# Side-chain substitutions in a minibinder against a BclA C-terminal domain

The target was the BclA C-terminal domain-containing protein of Cohnella sp. CIP 111063.

Target sequence: MALVTGASYNQDPGVGRGYFSSFEPLGTNGTVQINNSNVPVRLVITRYGGLPPFEVDIPGNSTFAVSINHIQTIGVLNIGGLIASGSVNLFIPE

Starting binder sequence: MSAFVGFSFEAEELREILREYPSIEEALEALKELIREKAREEGESEEDIERFLSDNENFKYFVLSFAS

A model of the two together, with the target as the first chain:
Amino acid sequence: MALVTGASYNQDPGVGRGYFSSFEPLGTNGTVQINNSNVPVRLVITRYGGLPPFEVDIPGNSTFAVSINHIQTIGVLNIGGLIASGSVNLFIPE
Amino acid sequence: MSAFVGFSFEAEELREILREYPSIEEALEALKELIREKAREEGESEEDIERFLSDNENFKYFVLSFAS
């Protein structure tokens, strides 16, 4: 498992941000990890191949990970009422 | 090759545009222009921005996920 990209997020209430985009035709297969501080966020992963997006609301003070194939984009939306902070990371199998 | 395309937006900006049109299909070009502006502010290249926007179905899912 190798880190392809990682970012820290710091987002005002109601703000969304994109952190990764794949331009490969079949996308990227990997594990997306969120380390979320004290404000809930929504993780949004869109996928190639007509697959529906993966969406999950992540509580404050939580770590979440999911393995997704055909990743096109990874984004984070602050669904809480305070500044949200944390990290979002993508790991690719060796 | 993967590329990072960074942009920030308020979810309400997406909702405002969606309210101006009868459907998301008719709103697509306005939504794309919002994302272009945001990505340009982040310093992203025009080439990368247009590659991100080139798949209409995935862009639609992206918008709907954030506007809900």
């Amino acid at each position: 498992m190798a880190l392809v990209t990682g970012a820290s997020y710091n987002q005002d209430p109601g703000v969304g941000r994109g952190y990764f985009s794949s331009f490969e035709p079949l996308g990227t297969n990997g594990t997306v990890q969120i380390n979320n501080s004290n404000v809930p966020v929504r993780l949004v992963i869109t996928r190639y191949g007509g697959l529906p997006p993966f969406e999950v609301d992540i509580p404050g003070n939580s770590t979440f990970a999911v393995s997704i194939n055909h990743i096109q984009t990874i984004g984070v939306l602050n669904i809480g009422g305070l500044i949200a902070s944390g990290s979002v990371n993508l790991f690719i199998p060796e | 090759m993967s590329a990072f395309v960074g942009f920030s937006f308020e979810a309400e900006e997406l909702r405002e545009i969606l309210r101006e049109y009868p459907s998301i299909e008719e709103a697509l070009e306005a939504l794309k222009e919002l994302i272009r502006e945001k990505a340009r502010e982040e310093g992203e290249s025009e080439e990368d921005i247009e590659r991100f926007l080139s798949d209409n179905e995935n862009f639609k899912y992206f918008v709907l996920s954030f506007a809900s």

All structures and effects on binding were computed, and none was tested by experiment.

## The binder's helices and target F23 to Q72

The starting binder served as the first template, the best design so far on which each variant was built. Y61R replaced a helix 4 tyrosine that lay against target P53. The change seemed to help predicted binding greatly. Arginine kept the P53 contact and added a hydrogen bond to the backbone of target R47, probably because its long, flexible side chain could reach a carbonyl. Binder D55 and N58 also gained hydrogen bonds, to target Q72 and T46 respectively. This variant became the template.

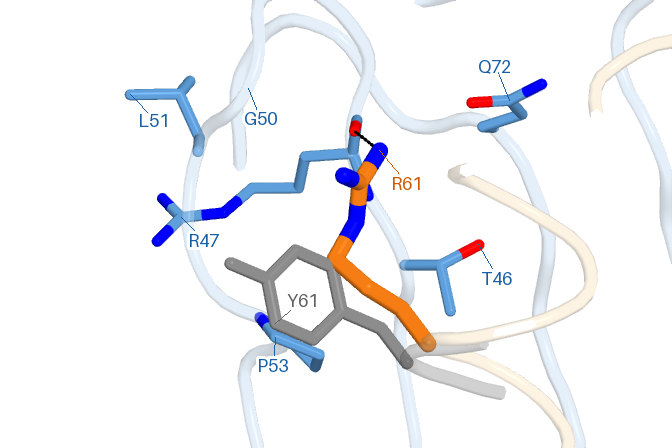
Y61R near target R47, P53 and Q72, with the old side chain in gray, the new one in orange and target residues in blue. In every panel, a dashed line is a polar contact in that particular model; the text goes by what most predictions agree on, which may be fewer bonds.

R51E reversed the charge of a helix 3 residue resting on target F23. The predicted effect on binding was strongly unfavorable. Glutamate still touched F23, so contact alone did not explain the result. Arginine may have suited the aromatic ring, or the nearby acidic residues, better than a carboxylate did.

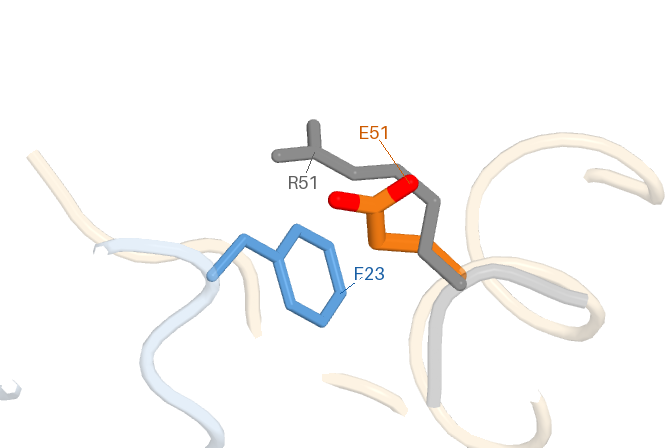
R51E beside target F23.

The next variant combined S8Y, at a strand serine hydrogen-bonded to target R17, with F52M, at a helix 3 ring touching target F23 and T73. In summary, the pair was a large predicted setback. No reliable binding arrangement emerged, and either crowding at position 8 or the loss of the ring could have been responsible.

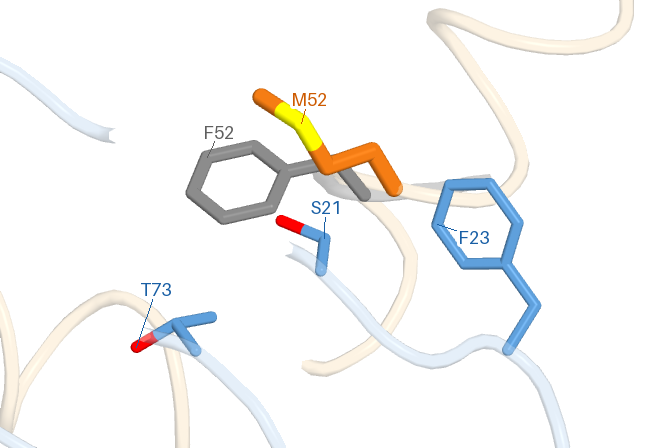
F52M, overlaid on the template's pose, with target S21, F23 and T73.

D55K changed a loop aspartate hydrogen-bonded to target Q72, while F62E changed a ring that only grazed target T46 and T73. With both, the binder was predicted to bind much less tightly. Its position on the target became uncertain. Burying a new charge at position 62 may have been costly, though neither substitution was tested alone.

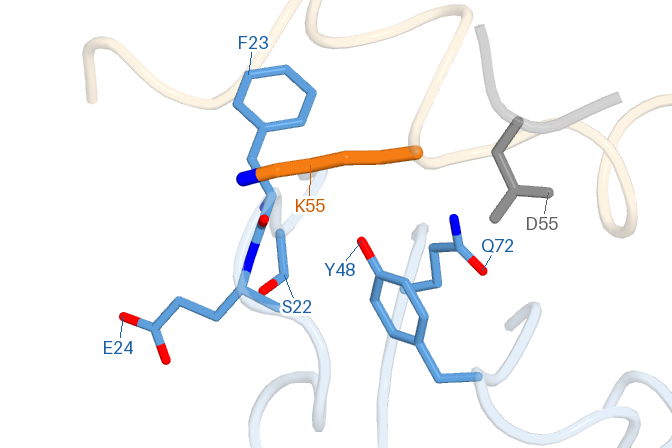
D55K, superimposed on the template's pose, near target F23, E24, Y48 and Q72.

## The strand pairing and its neighbors

G6N, S8G, E42Y and F66L came together. Binder G6 had lightly touched target R17 and G18, S8 and E42 had made a hydrogen bond and a salt bridge to R17, and F66 had covered target V44 and G75 through L77. Computed binding fell far below the template's, and the complex could not be modeled with confidence. Removing two partners of R17 while shrinking a hydrophobic anchor offered several possible causes.

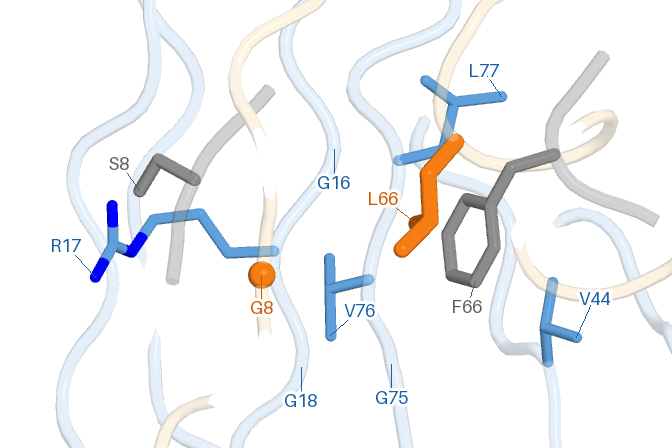
F66L and S8G with target G16, R17, V44 and L77.

Another variant joined F7L, F62I, S65N and F66L. The F7 backbone had paired with target G18, F62 had brushed T46 and T73, S65 had touched V44 and hydrogen-bonded to E55, and F66 had occupied the patch around L77. These changes seemed to hurt predicted binding severely. No dependable pose remained. Replacing three aromatic rings with smaller side chains may have loosened the interface, the binder's own core or both.

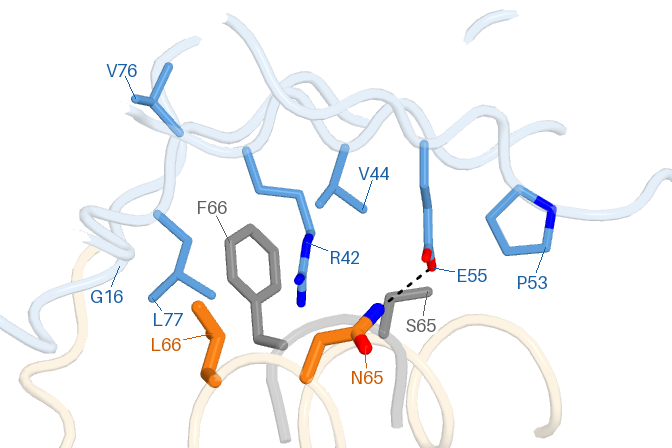
F66L and S65N near target R42, V44, E55 and L77.

F4W, F7N, E10N and F52Q were then combined. Binder F4 had rested on target Y19, F20 and S21, F7 had paired with G18, E10 had skimmed G14 and V15, and F52 had met F23 and T73. The modeled effect on binding was highly unfavorable, and the binder's placement was left unresolved. Polar amides at positions 7 and 52 plausibly gave up hydrophobic burial, although the four effects could not be separated.

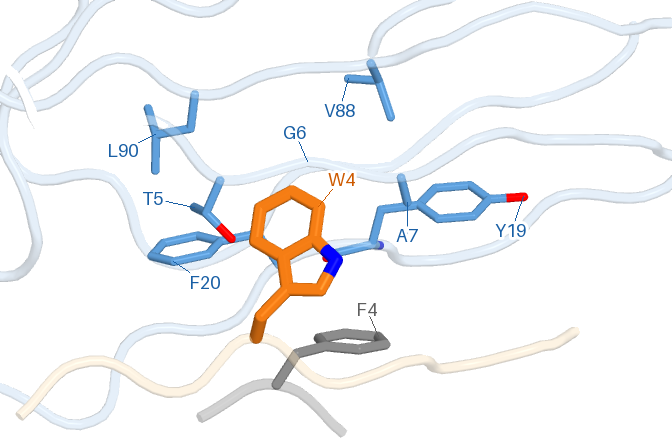
F4W with target T5, Y19, F20 and L90.

E42R and R51E reversed two charges, at the salt bridge to target R17 and at the contact with target F23. The predictions amounted to a major setback, with no trustworthy complex. An arginine at position 42 would be expected to repel R17, but R51E had been very damaging alone, so the cost of E42R remained unknown.

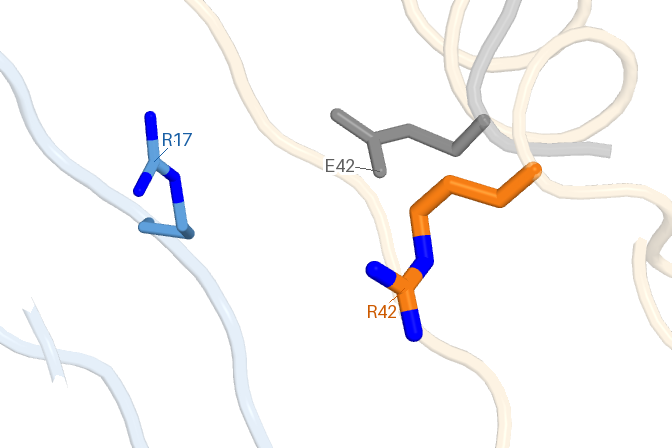
E42R beside target R17.

## The N-terminal loop and strand

M1N altered the binder's first residue, which had made only glancing contact with target V4, E24 and T28. With this substitution, the modeled binder appeared to bind far less tightly. Asparagine just reached E24, while binder N58 lost its hydrogen bond to target T46 and F66 lost contact with V76. These distant losses suggested a shift in the pose, as the local contacts hardly explained so large an effect.

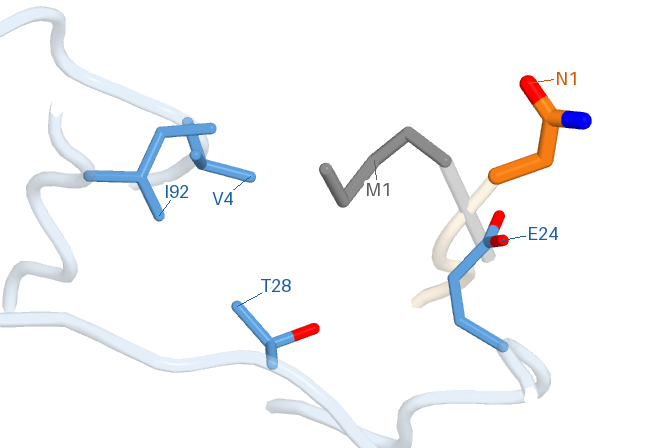
M1N near target V4, E24, T28 and I92.

F4W was next tried alone, enlarging the ring that sat against target Y19, F20 and S21. Predicted binding went down relative to the template. Tryptophan made only slight contact with Y19 and F20, suggesting that the larger ring could not settle where phenylalanine had.

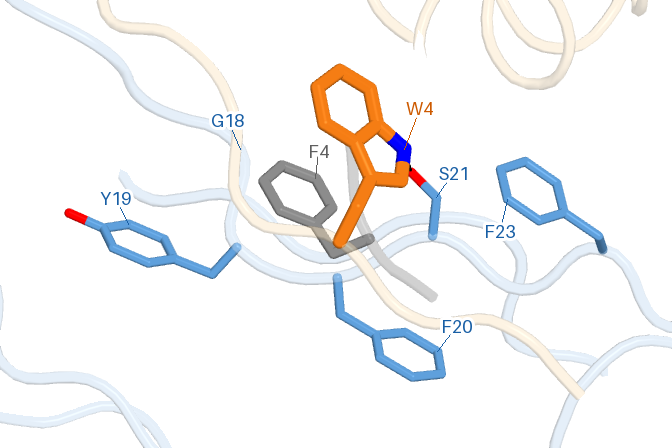
F4W along target G18, Y19, F20, S21 and F23.

E10P changed the strand residue that skimmed target G14 and V15, and N58G removed a helix 4 side chain that hydrogen-bonded to target T46 and touched Q72. The pair seemed to do great harm to computed binding, and no convincing pose was found. Either could have disturbed the backbone, since proline fits poorly in strands and glycine destabilizes helices.

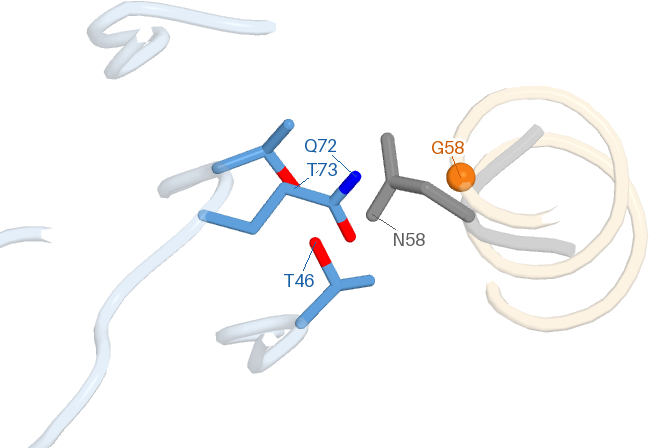
N58G with target T46, Q72 and T73.

E10I changed that same lightly engaged glutamate, beside target G14 and V15, on its own. The predicted effect was sharply unfavorable, and the binder had no well-defined position. Isoleucine normally suits strands, and the sparse original contacts did not explain the loss. Glutamate's charge may have mattered for the fold or for longer-range attraction.

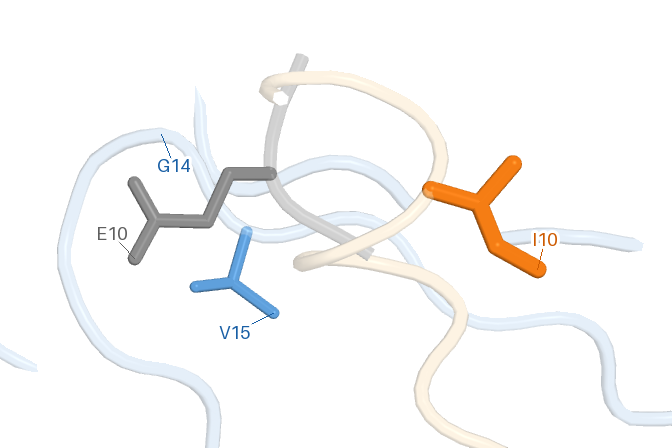
E10I, placed on the template's pose, beside target G14 and V15.

F4R and F7L replaced the ring lying on target Y19, F20 and S21 and the ring whose backbone paired with target G18. Overall, this was a severe predicted setback that left the binding mode uncertain. Leucine can make the same backbone hydrogen bonds, so any cost at position 7 probably arose through side-chain packing, while arginine put a charge on an aromatic patch.

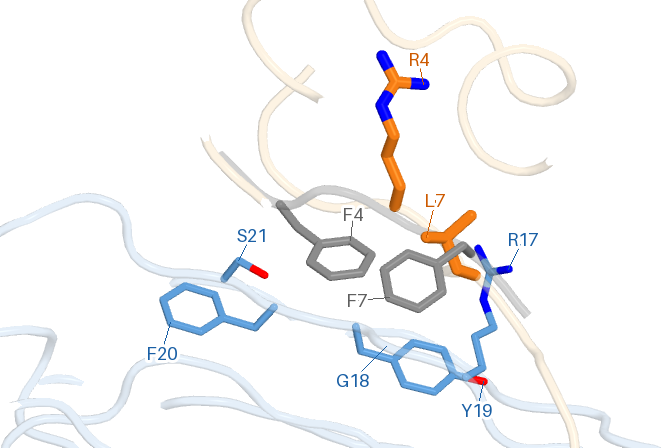
F4R and F7L, overlaid on the template's pose, along target R17 to S21.

## Helix 4 against the target's strands

N58L replaced the asparagine that hydrogen-bonded to target T46 and touched Q72, and F62W enlarged the ring that grazed T46 and T73. With both, the binder was predicted to bind more tightly. Leucine lay against target Y48 and Q72, and tryptophan made firm contact with T46. Binder F4, R61 and S65 gained hydrogen bonds involving backbone atoms, with target S21, L51 and R42 respectively, although D55 lost its bond to Q72. Better hydrophobic filling probably outweighed the lost polar contacts. The pair joined Y61R in the template.

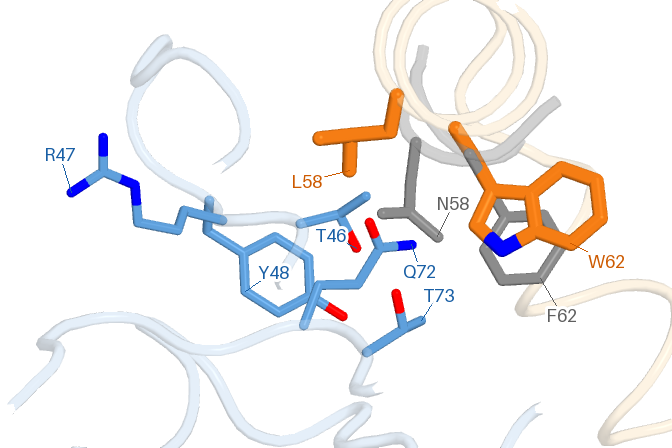
N58L and F62W near target T46, Y48, Q72 and T73.

S65W replaced a serine that fitted against target V44 and E55, hydrogen-bonding to E55 and, through a backbone contact, to R42. Modeled binding dropped far below that of the new template. No credible pose was obtained. Tryptophan lacked the hydroxyl and was probably too bulky for this close approach of the helix.

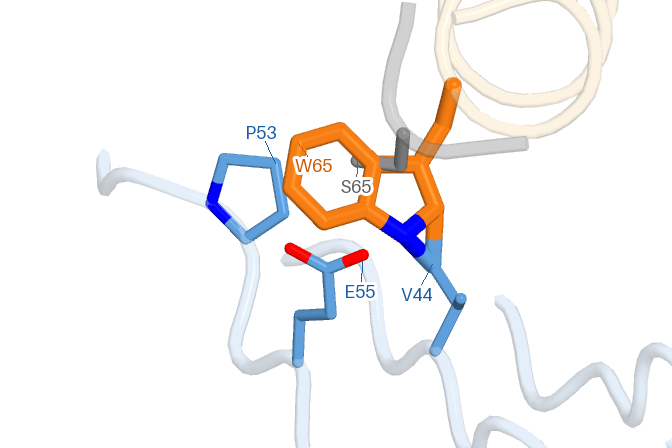
S65W with target V44, P53 and E55.

F4L and S65V followed. Binder F4 now touched target S21 and F23, with a backbone hydrogen bond to S21, and S65 held its bonds to R42 and E55. The changes seemed to hurt predicted binding badly. Leucine touched F20 instead, and valine met V44, P53 and E55 without either hydrogen bond. Binder R61 also lost its hold on target L51 and P53, so the branched valine may have displaced the helix, though F4L could have contributed to the decline.

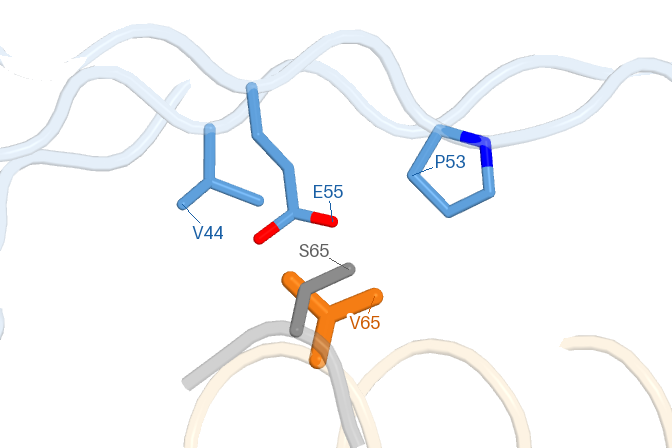
S65V with target V44, P53 and E55.

## The surface around target R17 and F23

E10Y altered the glutamate near target G14 and V15, while D48Q neutralized a helix 3 aspartate resting on target F23. The computed effect was strongly unfavorable for binding. Tyrosine made a real contact with V15, but glutamine largely withdrew from F23, binder F4 left S21 and A11 left L77. Gains elsewhere in the N-terminal loop evidently did not compensate. As with every other replacement at position 10, the lost charge was a possible cause.

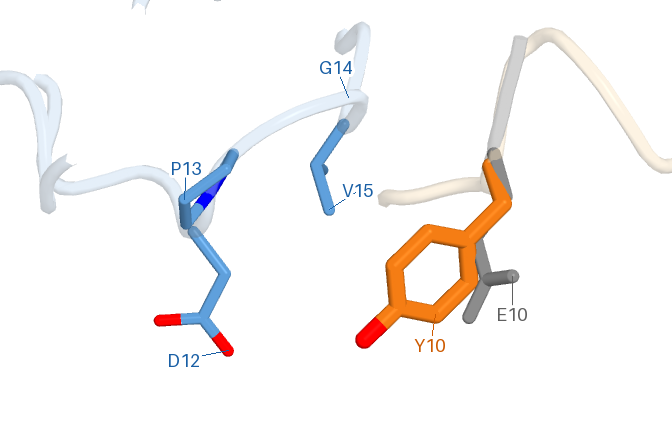
E10Y beside target D12, P13, G14 and V15.

A3G, V5L, G6E and E42D came as a group. Binder A3 had brushed target S21, V5 had leaned on Y19, G6 had made a backbone hydrogen bond to R17, and E42 had formed a salt bridge with R17. In summary, the group was a predicted improvement. G3 and L5 touched the target only lightly, D42 preserved the salt bridge, and E6 added another to R17 while lying along G18 and Y19. A second carboxylate at this arginine was a plausible reason, though no variant isolated it. All four substitutions entered the template.

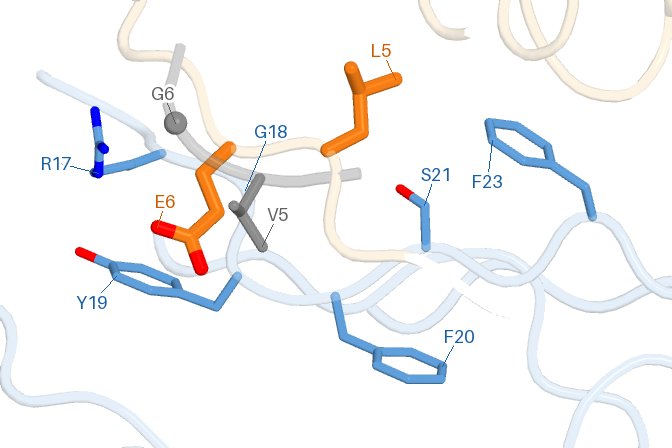
V5L and G6E along target R17, G18, Y19 and F23.

F4H, S8E, L58A and R61D were applied to that template. Binder F4 had touched target T5 and F20, S8 had hydrogen-bonded to R17, L58 had met Y48 and Q72, and R61 had lain on G50 and P53 while bonding to the L51 backbone. With these substitutions, the binder was expected to bind much less tightly. Histidine touched Y19 and F20, alanine scarcely reached Q72, and aspartate kept only P53. E8 formed a salt bridge with R17, but binder D42 lost its own and F7 lost its pairing with G18. Acidic residues may have competed for R17 while the shorter side chains weakened the grip of helix 4.

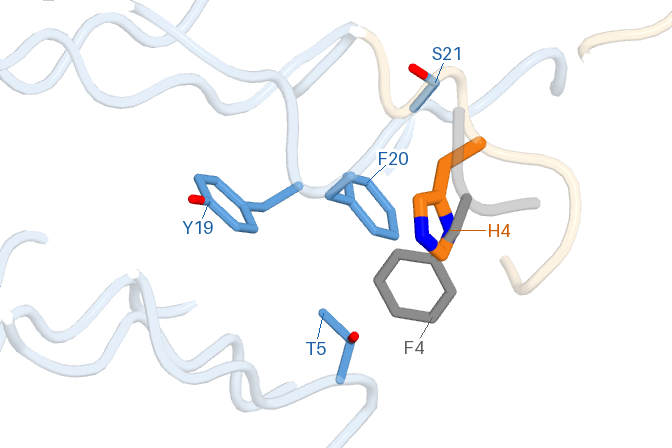
F4H near target T5, Y19, F20 and S21.

## The interface as a whole

The best design carried A3G, V5L, G6E, E42D, N58L, Y61R and F62W. Its interface was modeled with confidence, and its predicted binding was far better than the starting binder's.

Final binder sequence: MSGFLEFSFEAEELREILREYPSIEEALEALKELIREKAREDGESEEDIERFLSDNELFKRWVLSFAS

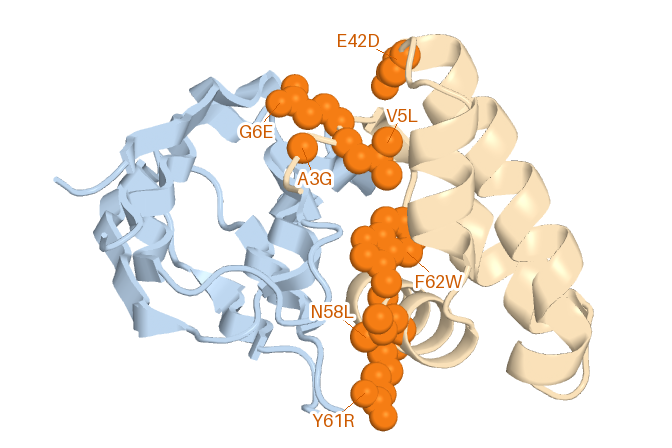
The final complex, with the target in pale blue, the binder in pale orange and the substituted side chains as orange spheres.

The predictions favored a binder whose F7, F9 and A11 paired through the backbone with target G18, G16 and G14, and which met target R17 with acids at positions 6 and 42 and a serine at 8. On helix 4, they favored leucine at 58 against target Y48 and Q72, arginine at 61 reaching the backbone near L51, and tryptophan at 62 over T46. The small hydroxyl of binder S65 suited target E55, and F66 covered V44, G75 and L77. Phenylalanine remained preferred at position 4 beside target F20, as did arginine at 51 against F23.

The predictions argued against bulk at position 65, tryptophan at 4, an acid at 51, and assuming that lightly engaged residues such as binder M1 and E10 were free to change. Replacing binder F7, F52 or F66 also looked risky, although that evidence came only from combined substitutions.